# Designing an antibody against a putative pterin-4-alpha-carbinolamine dehydratase

The target is a putative pterin-4-alpha-carbinolamine dehydratase from Ulvibacterium, possibly a single domain of it. The site is mostly helical, with a few loop residues, and mixes charged and hydrophobic side chains.

Target sequence: MEKLSERTITERLEKFERWQYKDGAIEANFTFKDFREAFSMMTHIAFECEAHNHHPDWTNVYNSLKIRLNTHDAGGVTEKDFQLAHSIEEIIL

Starting antibody Fv: VH: EVKLEESGGGLVQPGGSLKLSCAASGFTFNYFRQSWVRQTPDKRLELVAATGLSSGKTYYPDSVKGRFTISRDRAKNTLYLQMSSLKSEDTAMYYCTRILLDPFGRTQYWGQGTLVTVSA VL: DIVMTQSQKFMSTSVGDRVTVTCKASQNILFVVAWYQQKPGQSPKGLIYSVSIRNSGVPDRFIGSGSGTDFTLTISNVQSGDLAEYFCQQRFFTHLTFGAGTKLELK

Computed backbone of the complex, before any changes:
């Protein structure tokens, strides 16, 4: 899996309005009604991450969830990161 | 046992209206998408409405936008499709479907379908 | 809308064979392809999503692949229960379209 150029990342992000390229990763912030909802969504996302065999760097504080995706073996953002980002958006929708 | 059961189909004249229902039974806790998909007599599949788990955001393809409305009754675990201004092209088997996600992956459940025939 | 084209409406095969069903998108899509199976008299069944991820319970002989505009579903060691119609689907957020289907038949 090869890392994508910054140009390609920028083009892909036009379709992912909630996500931005930051410090070698694509990143999104989500806010939920309360902690129960945030944790429930994280649980669903975790199952999806297992299905993708690809896992985020993420932070939850109460109802806030920040998700960062990159591919360490490739040294940057790859197609795997966008595939998982799309699945995450499907779950949260 | 998870089961989806559609009802409300039938014969209707062009310009008419129908409301389809999809009752869900069994323990289904982790679904994240509910949809209506139709299959026309030539076997073509088309999504006609979808809604998400929490946001309530809906999607309609151009072929039905403005004529069809998806809604749900969470207490009754029932999904609805309100159809109006029906056309002969809307003749199809209408399926409701849910996508669930658990530790073993995604599972997509489909009902048996309810037939809608739009004919003069 | 994005059109998903399955150029072969019918494909003949034998039990034990390997068969590849193709699907072409009218535009470069971001790997958001799913595959469905429909046996006669039954509702559709989800097989694969995100190009290559199998739905729960789907045997590993069902293999999805592709990128850009060209996508495939490969069935290795075809079994009699695999004789069905196969549909590809593009699903990008709320935008969903299906291919017209490819029916897999016995030779």
């Amino acid at each position: 899996m090869e890392k994508l150029s910054e140009r390609t990342i920028t083009e892909r992000l036009e379709k992912f309005e909630r996500w931005q390229y930051k410090d070698g990763a694509i990143e999104a912030n989500f806010t939920f009604k309360d902690f129960r909802e945030a944790f429930s969504m994280m649980t669903h996302i975790a199952f999806e991450c297992e299905a993708h065999n690809h896992h985020p760097d993420w932070t939850n504080v109460y109802n806030s969830l920040k998700i960062r995706l990159n591919t360490h073996d490739a040294g940057g953002v790859t197609e795997k990161d966008f595939q998982l980002a799309h699945s995450i958006e499907e779950i949260i929708l | 046992e998870v089961k989806l059961e559609e009802s409300g189909g039938g014969l209707v004249q062009p310009g008419g209206s129908l409301k389809l229902s999809c009752a869900a039974s069994g323990f289904t806790f982790n679904y994240f998408r509910q949809s209506w998909v139709r299959q026309t007599p030539d076997k073509r599949l088309e999504l006609v409405a979808a809604t998400g788990l929490s946001s309530g955001k809906t999607y309609y393809p151009d072929s039905v936008k403005g004529r069809f409305t998806i809604s749900r009754d969470r207490a009754k675990n029932t999904l609805y499709l309100q159809m109006s201004s029906l056309k002969s092209e809307d003749t199809a088997m209408y399926y409701c479907t849910r996508i669930l996600l658990d530790p073993f992956g995604r599972t997509q459940y489909w009902g048996q379908g309810t037939l809608v025939t739009v004919s003069a | 809308d994005i059109v998903m084209t399955q150029s072969q409406k019918f494909m003949s095969t034998s039990v034990g064979d390997r068969v590849t069903v193709t699907c072409k998108a009218s535009q470069n899509i971001l790997f958001v392809v799913a595959w469905y199976q429909q046996k006669p008299g039954q509702s559709p069944k989800g097989l694969i999503y995100s190009v290559s991820i199998r739905n729960s319970g789907v045997p590993d002989r069902f293999i999805g692949s592709g990128s850009g505009t060209d996508f495939t579903l490969t069935i290795s060691n075809v079994q009699s229960g695999d004789l069905a119609e196969y549909f590809c689907q593009q699903r990008f957020f709320t935008h969903l379209t299906f291919g017209a289907g490819t029916k897999l038949e016995l030779k």

All structures and binding effects here are computed rather than measured. Numbering is sequential along each chain. Antibody residues carry VH or VL, and the others belong to the target. Each trial edits the reference, meaning the best design so far.

## Trial 1

What is the expected outcome of changing VH phenylalanine 32 to valine and VL phenylalanine 93 to aspartate?

Result: Probably diminished binding. VH Phe32 packs against Glu90 and Ile91, while the smaller valine meets His44 and Ile91. VL Phe93 lies against Phe16, His86 and Glu89, but aspartate finds no steady partner. Losing either aromatic ring could be responsible.

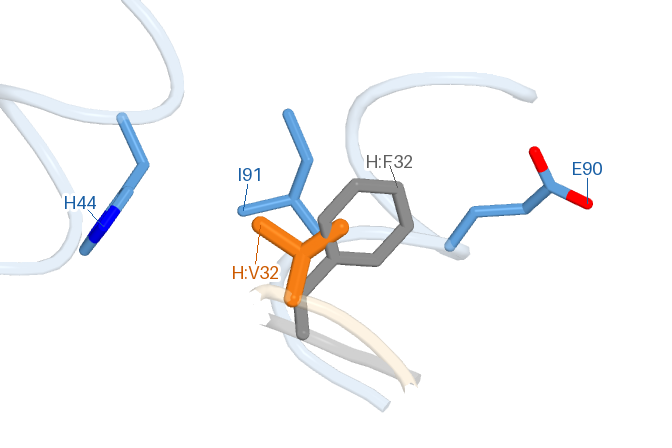
VH phenylalanine 32 to valine near His44, Glu90 and Ile91, with the old side chain gray, the new one orange and target residues blue. Only one of the repeated predictions is pictured each time, with dashes for its possible hydrogen bonds; the text follows the consensus of the predictions, so the two can differ.

## Trial 2

How does changing VH glycine 52 to methionine and VH serine 55 to valine affect affinity?

Result: The variant is predicted to match the reference closely. Both original CDR-H2 residues only graze Leu93. Methionine packs against it, while valine just brushes Ile92 and Leu93. Weaker packing by VL Phe92 and VL Phe93 may offset any gain. The reference stays.

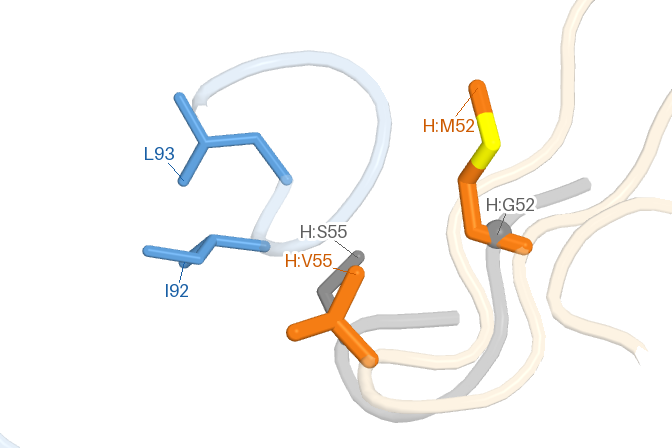
VH glycine 52 to methionine and VH serine 55 to valine, near Ile92 and Leu93.

## Trial 3

Claim: changing VH leucine 101 to aspartate and VL leucine 30 to proline leaves binding about equal. True or false?

Result: False; predicted binding is far worse, and the variant cannot be placed reliably. In the reference, VH Leu101 rests on His44, Phe47 and Ile91, a largely hydrophobic patch likely to resist a charge. VL Leu30 meets Arg12, and proline might distort its loop.

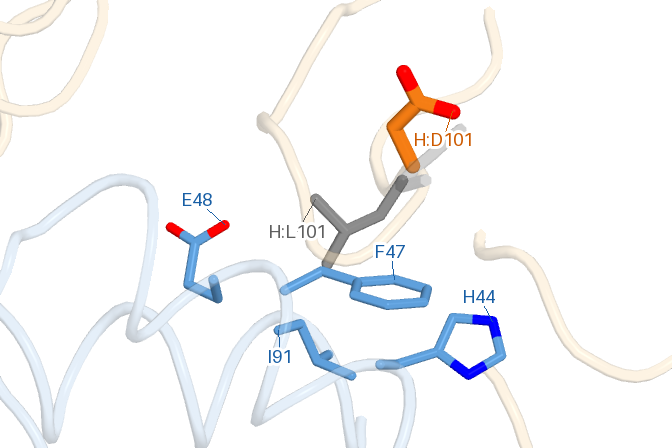
VH leucine 101 to aspartate, laid onto the reference's pose, near His44, Phe47, Glu48 and Ile91.

## Trial 4

What should we expect from changing VH glycine 52 to valine and VL threonine 94 to arginine?

Result: Probably improved binding, so this becomes the reference. Valine packs against Leu93, which glycine scarcely reaches. Nearby, VH Ser54 gains a hydrogen bond to Glu37 and contact with Met41, and VH Lys57 forms a salt bridge with Glu17. VL Thr94 grazes Leu93, while arginine makes no lasting contact. This suggests a better-seated CDR-H2, though neither edit is isolated.

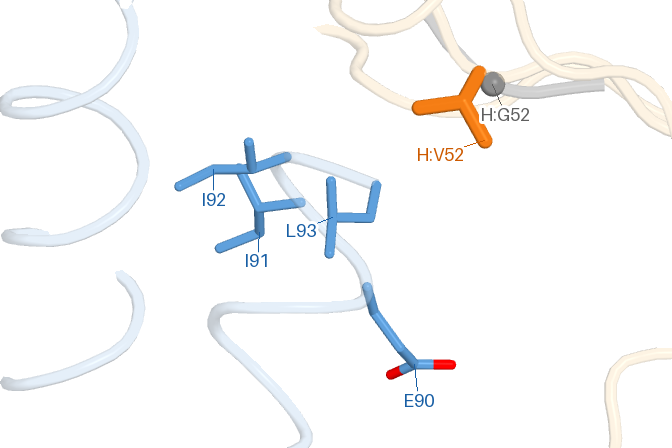
VH glycine 52 to valine, near Glu90, Ile91, Ile92 and Leu93.

## Trial 5

How does a variant changing VH valine 52 to threonine and VL tyrosine 49 to aspartate compare with the reference?

Result: It falls far short in the prediction, with no dependable pose. Threonine puts a hydroxyl where valine offers Leu93 a methyl group. Framework residue VL Tyr49 packs against Glu48 and hydrogen-bonds to it, whereas aspartate would bring a like charge. Either mismatch could contribute.

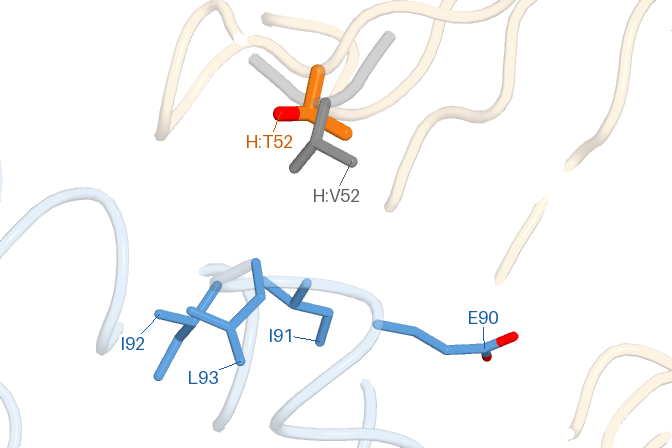
VH valine 52 to threonine, near Glu90, Ile91, Ile92 and Leu93.

## Trial 6

Claim: changing VL tyrosine 49 to leucine makes little difference to binding. True or false?

Result: False; the variant is expected to bind worse. Leucine loses both the hydrogen bond and the packing with Glu48, and only skims Glu90. VL Ser50 bonds to Glu48 instead but gives up its backbone bond to Gln83. Tyrosine's reach and hydroxyl appear to suit this acidic spot.

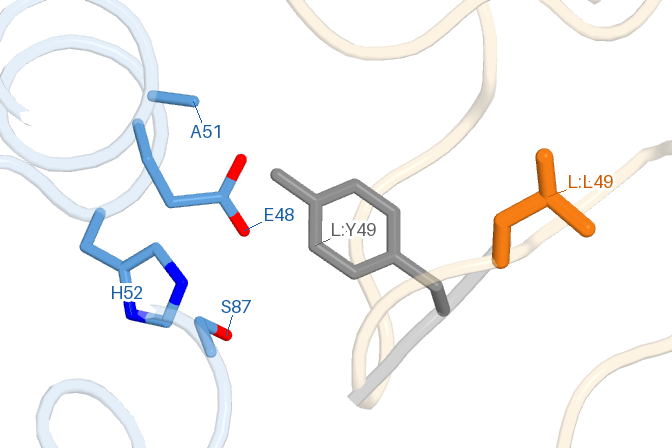
VL tyrosine 49 to leucine, near Glu48, Ala51, His52 and Ser87.

## Trial 7

What is the likely outcome of changing VH valine 52 to alanine and VL valine 32 to asparagine?

Result: Probably diminished binding. Alanine hardly reaches Leu93, and the salt bridge from VH Lys57 to Glu17 disappears, reversing gains seen in trial 4. Asparagine keeps the CDR-L1 packing on His86 and adds a hydrogen bond, but an extra bond does not ensure a better design.

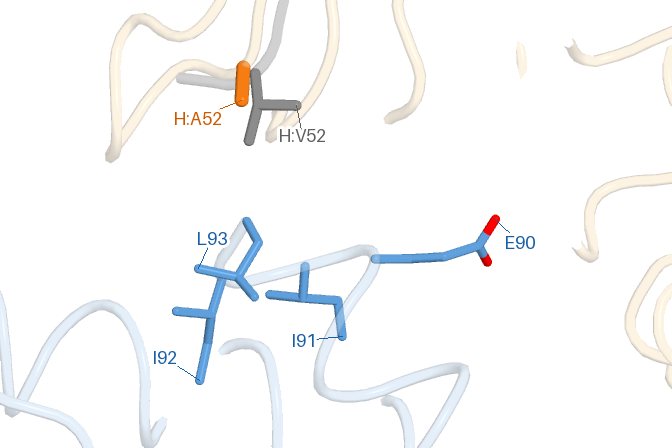
VH valine 52 to alanine, near Glu90, Ile91, Ile92 and Leu93.

## Trial 8

How does changing VH lysine 57 to arginine compare with keeping the lysine?

Result: The variant outperforms the reference in predicted affinity and replaces it. Arginine keeps the salt bridge to Glu17 and adds packing on Leu93, despite lying near the like-charged Arg18. Its long, flat-ended side chain seems able to serve both partners. Hydrogen bonds also appear from VH Asn30 to Ser40 and between the backbones of VH Ser55 and Ile92.

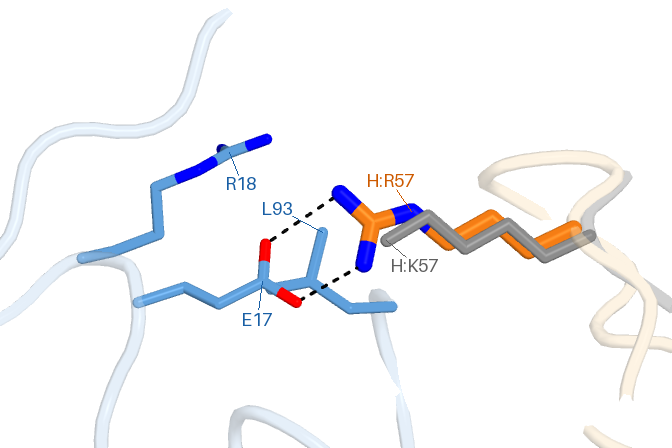
VH lysine 57 to arginine, near Glu17, Arg18 and Leu93.

## Trial 9

Claim: changing VH arginine 57 to asparagine and VL leucine 30 to isoleucine leaves affinity about the same. True or false?

Result: False; modelled binding is worse. Asparagine hydrogen-bonds to the Leu93 backbone but loses the packing there and the Glu17 salt bridge. Isoleucine meets Arg12 as leucine does, so the missing arginine is the likelier cause.

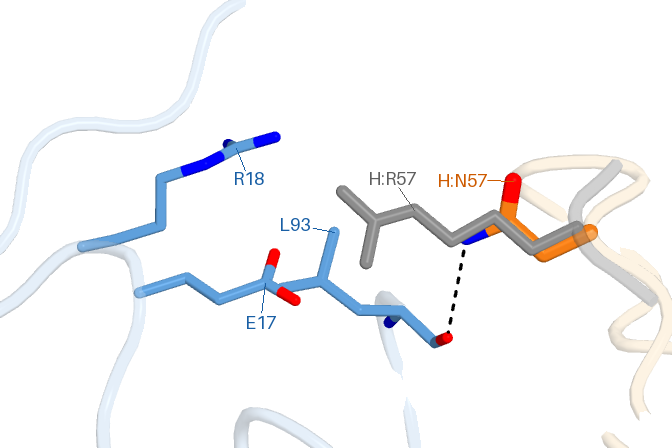
VH arginine 57 to asparagine, near Glu17, Arg18 and Leu93.

## Trial 10

What is the expected effect of changing VH leucine 101 to valine and VL arginine 91 to threonine?

Result: Probably much diminished binding. Valine still touches His44, Phe47 and Ile91 but lacks leucine's contact with Glu48. In CDR-L3, threonine keeps the backbone hydrogen bond to His86 but cannot form arginine's salt bridge with Glu90. Both central positions may need their longer side chains.

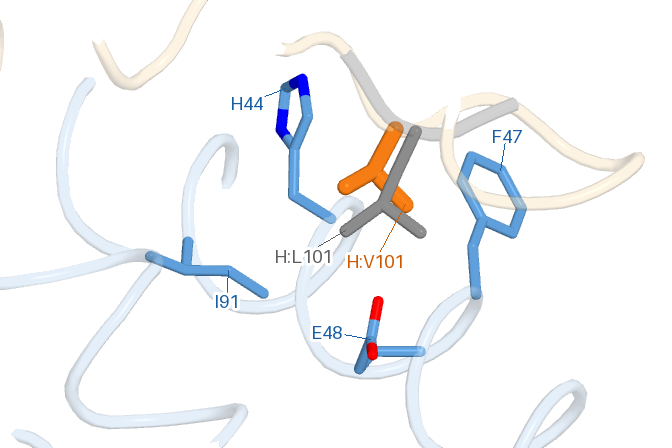
VH leucine 101 to valine, near His44, Phe47, Glu48 and Ile91.

## Trial 11

How does a variant changing VL arginine 91 to threonine and VL leucine 96 to lysine measure up?

Result: It is predicted to fall well short of the reference. Threonine again drops the Glu90 salt bridge. Lysine, replacing a leucine with no steady target contact, forms its own bridge to Glu90. Apparently a charge supplied from here cannot stand in for VL Arg91, or lysine carries a separate cost.

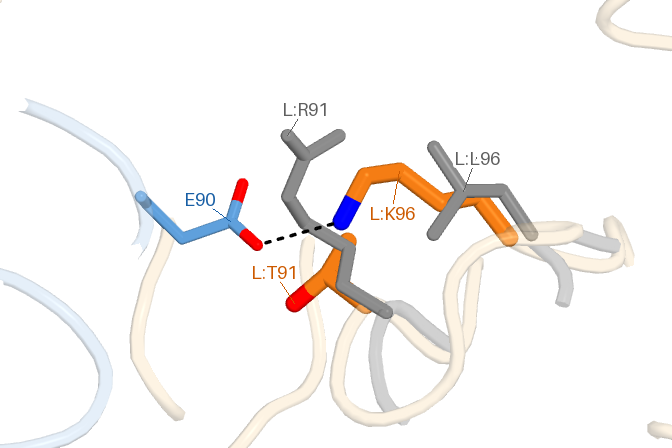
VL arginine 91 to threonine and VL leucine 96 to lysine, near Glu90.

## Trial 12

Claim: changing VH serine 54 to valine and VH glutamine 108 to isoleucine leaves binding about equal. True or false?

Result: True, about equal in the prediction, so the reference stays. Serine hydrogen-bonds to Glu37 and touches Met41 and Ile92. Valine instead packs against the target's Phe32, Glu37 and Met41, seemingly an even trade. Neither residue at VH 108 makes steady contact.

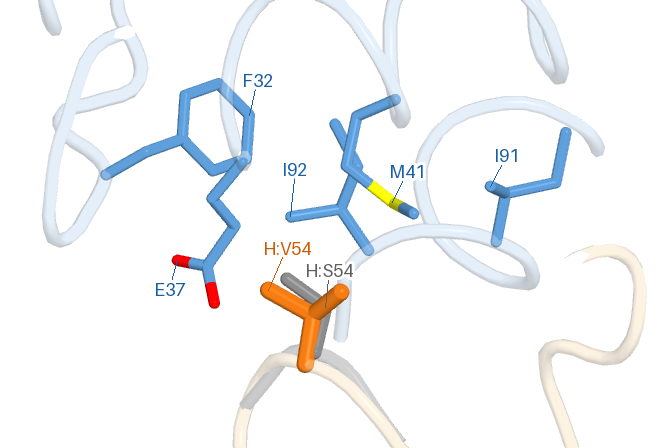
VH serine 54 to valine, near the target's Phe32, Glu37, Met41, Ile91 and Ile92.

## Trial 13

What should we expect from changing VH tyrosine 31 to leucine?

Result: Probably much diminished binding. Tyrosine only brushes His44 and leucine makes no steady contact, so direct contacts do not explain the size of the drop. However, the neighbours VH Asn30 and VH Phe32 both lose their hold on His44, suggesting that the ring supports the shape of CDR-H1.

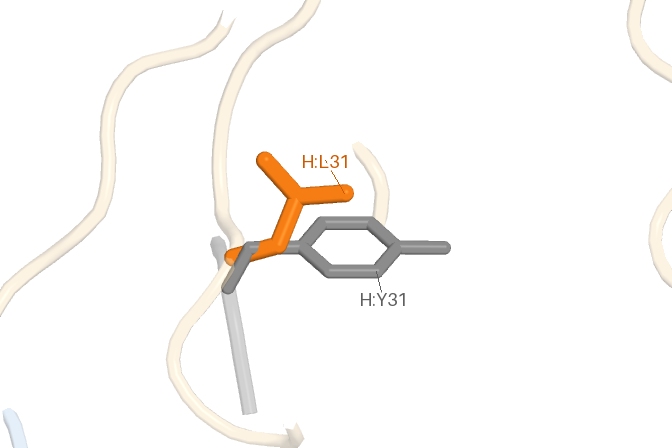
VH tyrosine 31 to leucine, with no target residue close enough to be drawn.

## Trial 14

How does changing VH serine 54 to valine and VL phenylalanine 92 to leucine affect affinity?

Result: The variant is expected to match the reference closely and is not carried forward. Valine again trades the Glu37 hydrogen bond for packing. Leucine rests against Lys15 as phenylalanine does, so this contact may not require a ring.

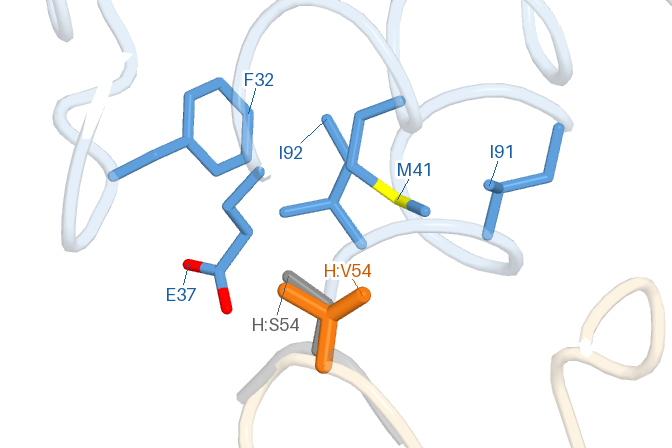
VH serine 54 to valine, near the target's Phe32, Glu37, Met41, Ile91 and Ile92.

## Trial 15

Claim: changing VH leucine 101 to valine and VL leucine 30 to methionine leaves binding about equal. True or false?

Result: False; computed binding is worse. Methionine preserves the Arg12 contact. Valine packs against Phe47, Glu48 and Ile91, but meets His44 through a backbone hydrogen bond instead of packing, perhaps filling the patch less well. The drop is milder than in trial 10, consistent with an added cost there from losing VL Arg91.

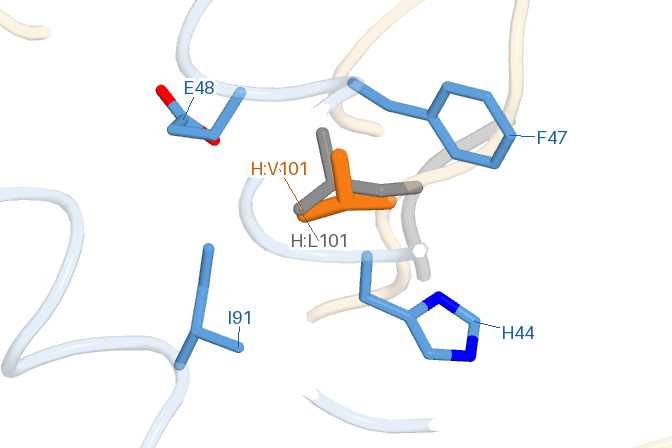
VH leucine 101 to valine, near His44, Phe47, Glu48 and Ile91.

## Trial 16

What is the expected outcome of changing VH serine 54 to valine and VL serine 52 to asparagine?

Result: Probably improved binding, making this the reference. Valine packs as in trials 12 and 14. In CDR-L2, the longer asparagine hydrogen-bonds to Gln83 where serine has no steady contact, and VL Ser50 gains another bond to Gln83. Because the valine's other pairings are neutral, asparagine is the likelier source of the gain, though it is never tested alone.

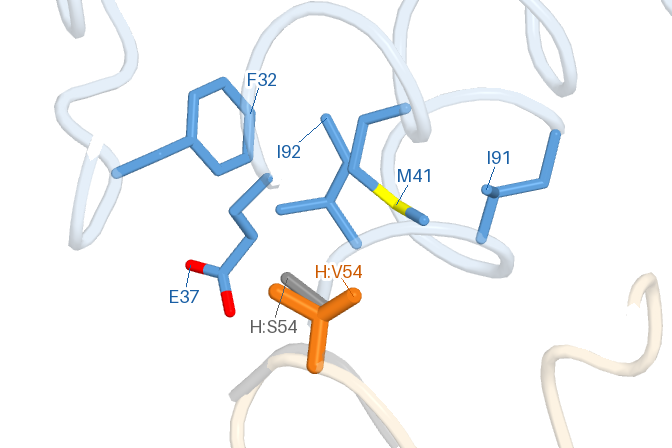
VH serine 54 to valine, near the target's Phe32, Glu37, Met41, Ile91 and Ile92.

## What this target wants

The best design comes from trial 16. It has a confidently modelled interface and is predicted to bind far better than the start. It carries VH Val52, VH Val54, VH Arg57, VL Asn52 and VL Arg94.

Final sequence: VH: EVKLEESGGGLVQPGGSLKLSCAASGFTFNYFRQSWVRQTPDKRLELVAATVLVSGRTYYPDSVKGRFTISRDRAKNTLYLQMSSLKSEDTAMYYCTRILLDPFGRTQYWGQGTLVTVSA VL: DIVMTQSQKFMSTSVGDRVTVTCKASQNILFVVAWYQQKPGQSPKGLIYSVNIRNSGVPDRFIGSGSGTDFTLTISNVQSGDLAEYFCQQRFFRHLTFGAGTKLELK

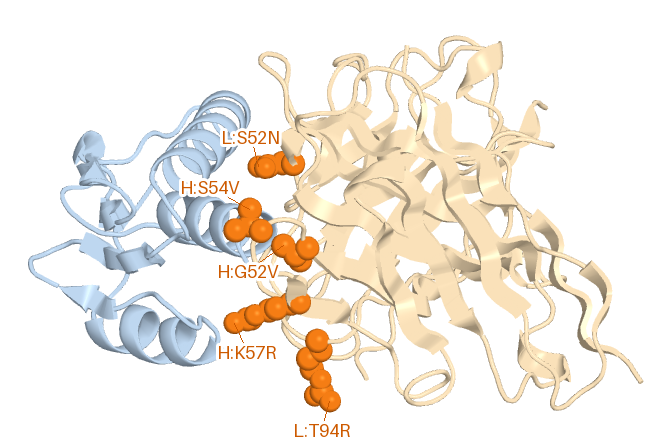
The final complex, with the target pale blue, the antibody pale orange and side chains that differ from the start as orange spheres.

At the centre, the predictions favor leucine at VH 101 against His44, Phe47 and Ile91, with VH Phe32 alongside and tyrosine kept at VH 31. The acidic Glu48 and Glu90 suit hydrogen-bond donors and positive charges, supplied by VL Tyr49, VL Arg91 and the untested VH Arg106.

Around Leu93, they favor valine at VH 52 and arginine at VH 57, which also pairs with Glu17. Gln83 appears to reward an amide at VL 52. VH 54 accepts serine or valine, and VL 92 seems to accept leucine.

The predictions argue against aspartate on the hydrophobic patch or beside Glu48, shorter side chains at VH 101 or VL 91, and leucine in place of VH Tyr31 or VL Tyr49. Only the tyrosine warnings rest on single edits, and the others are inferred from pairs.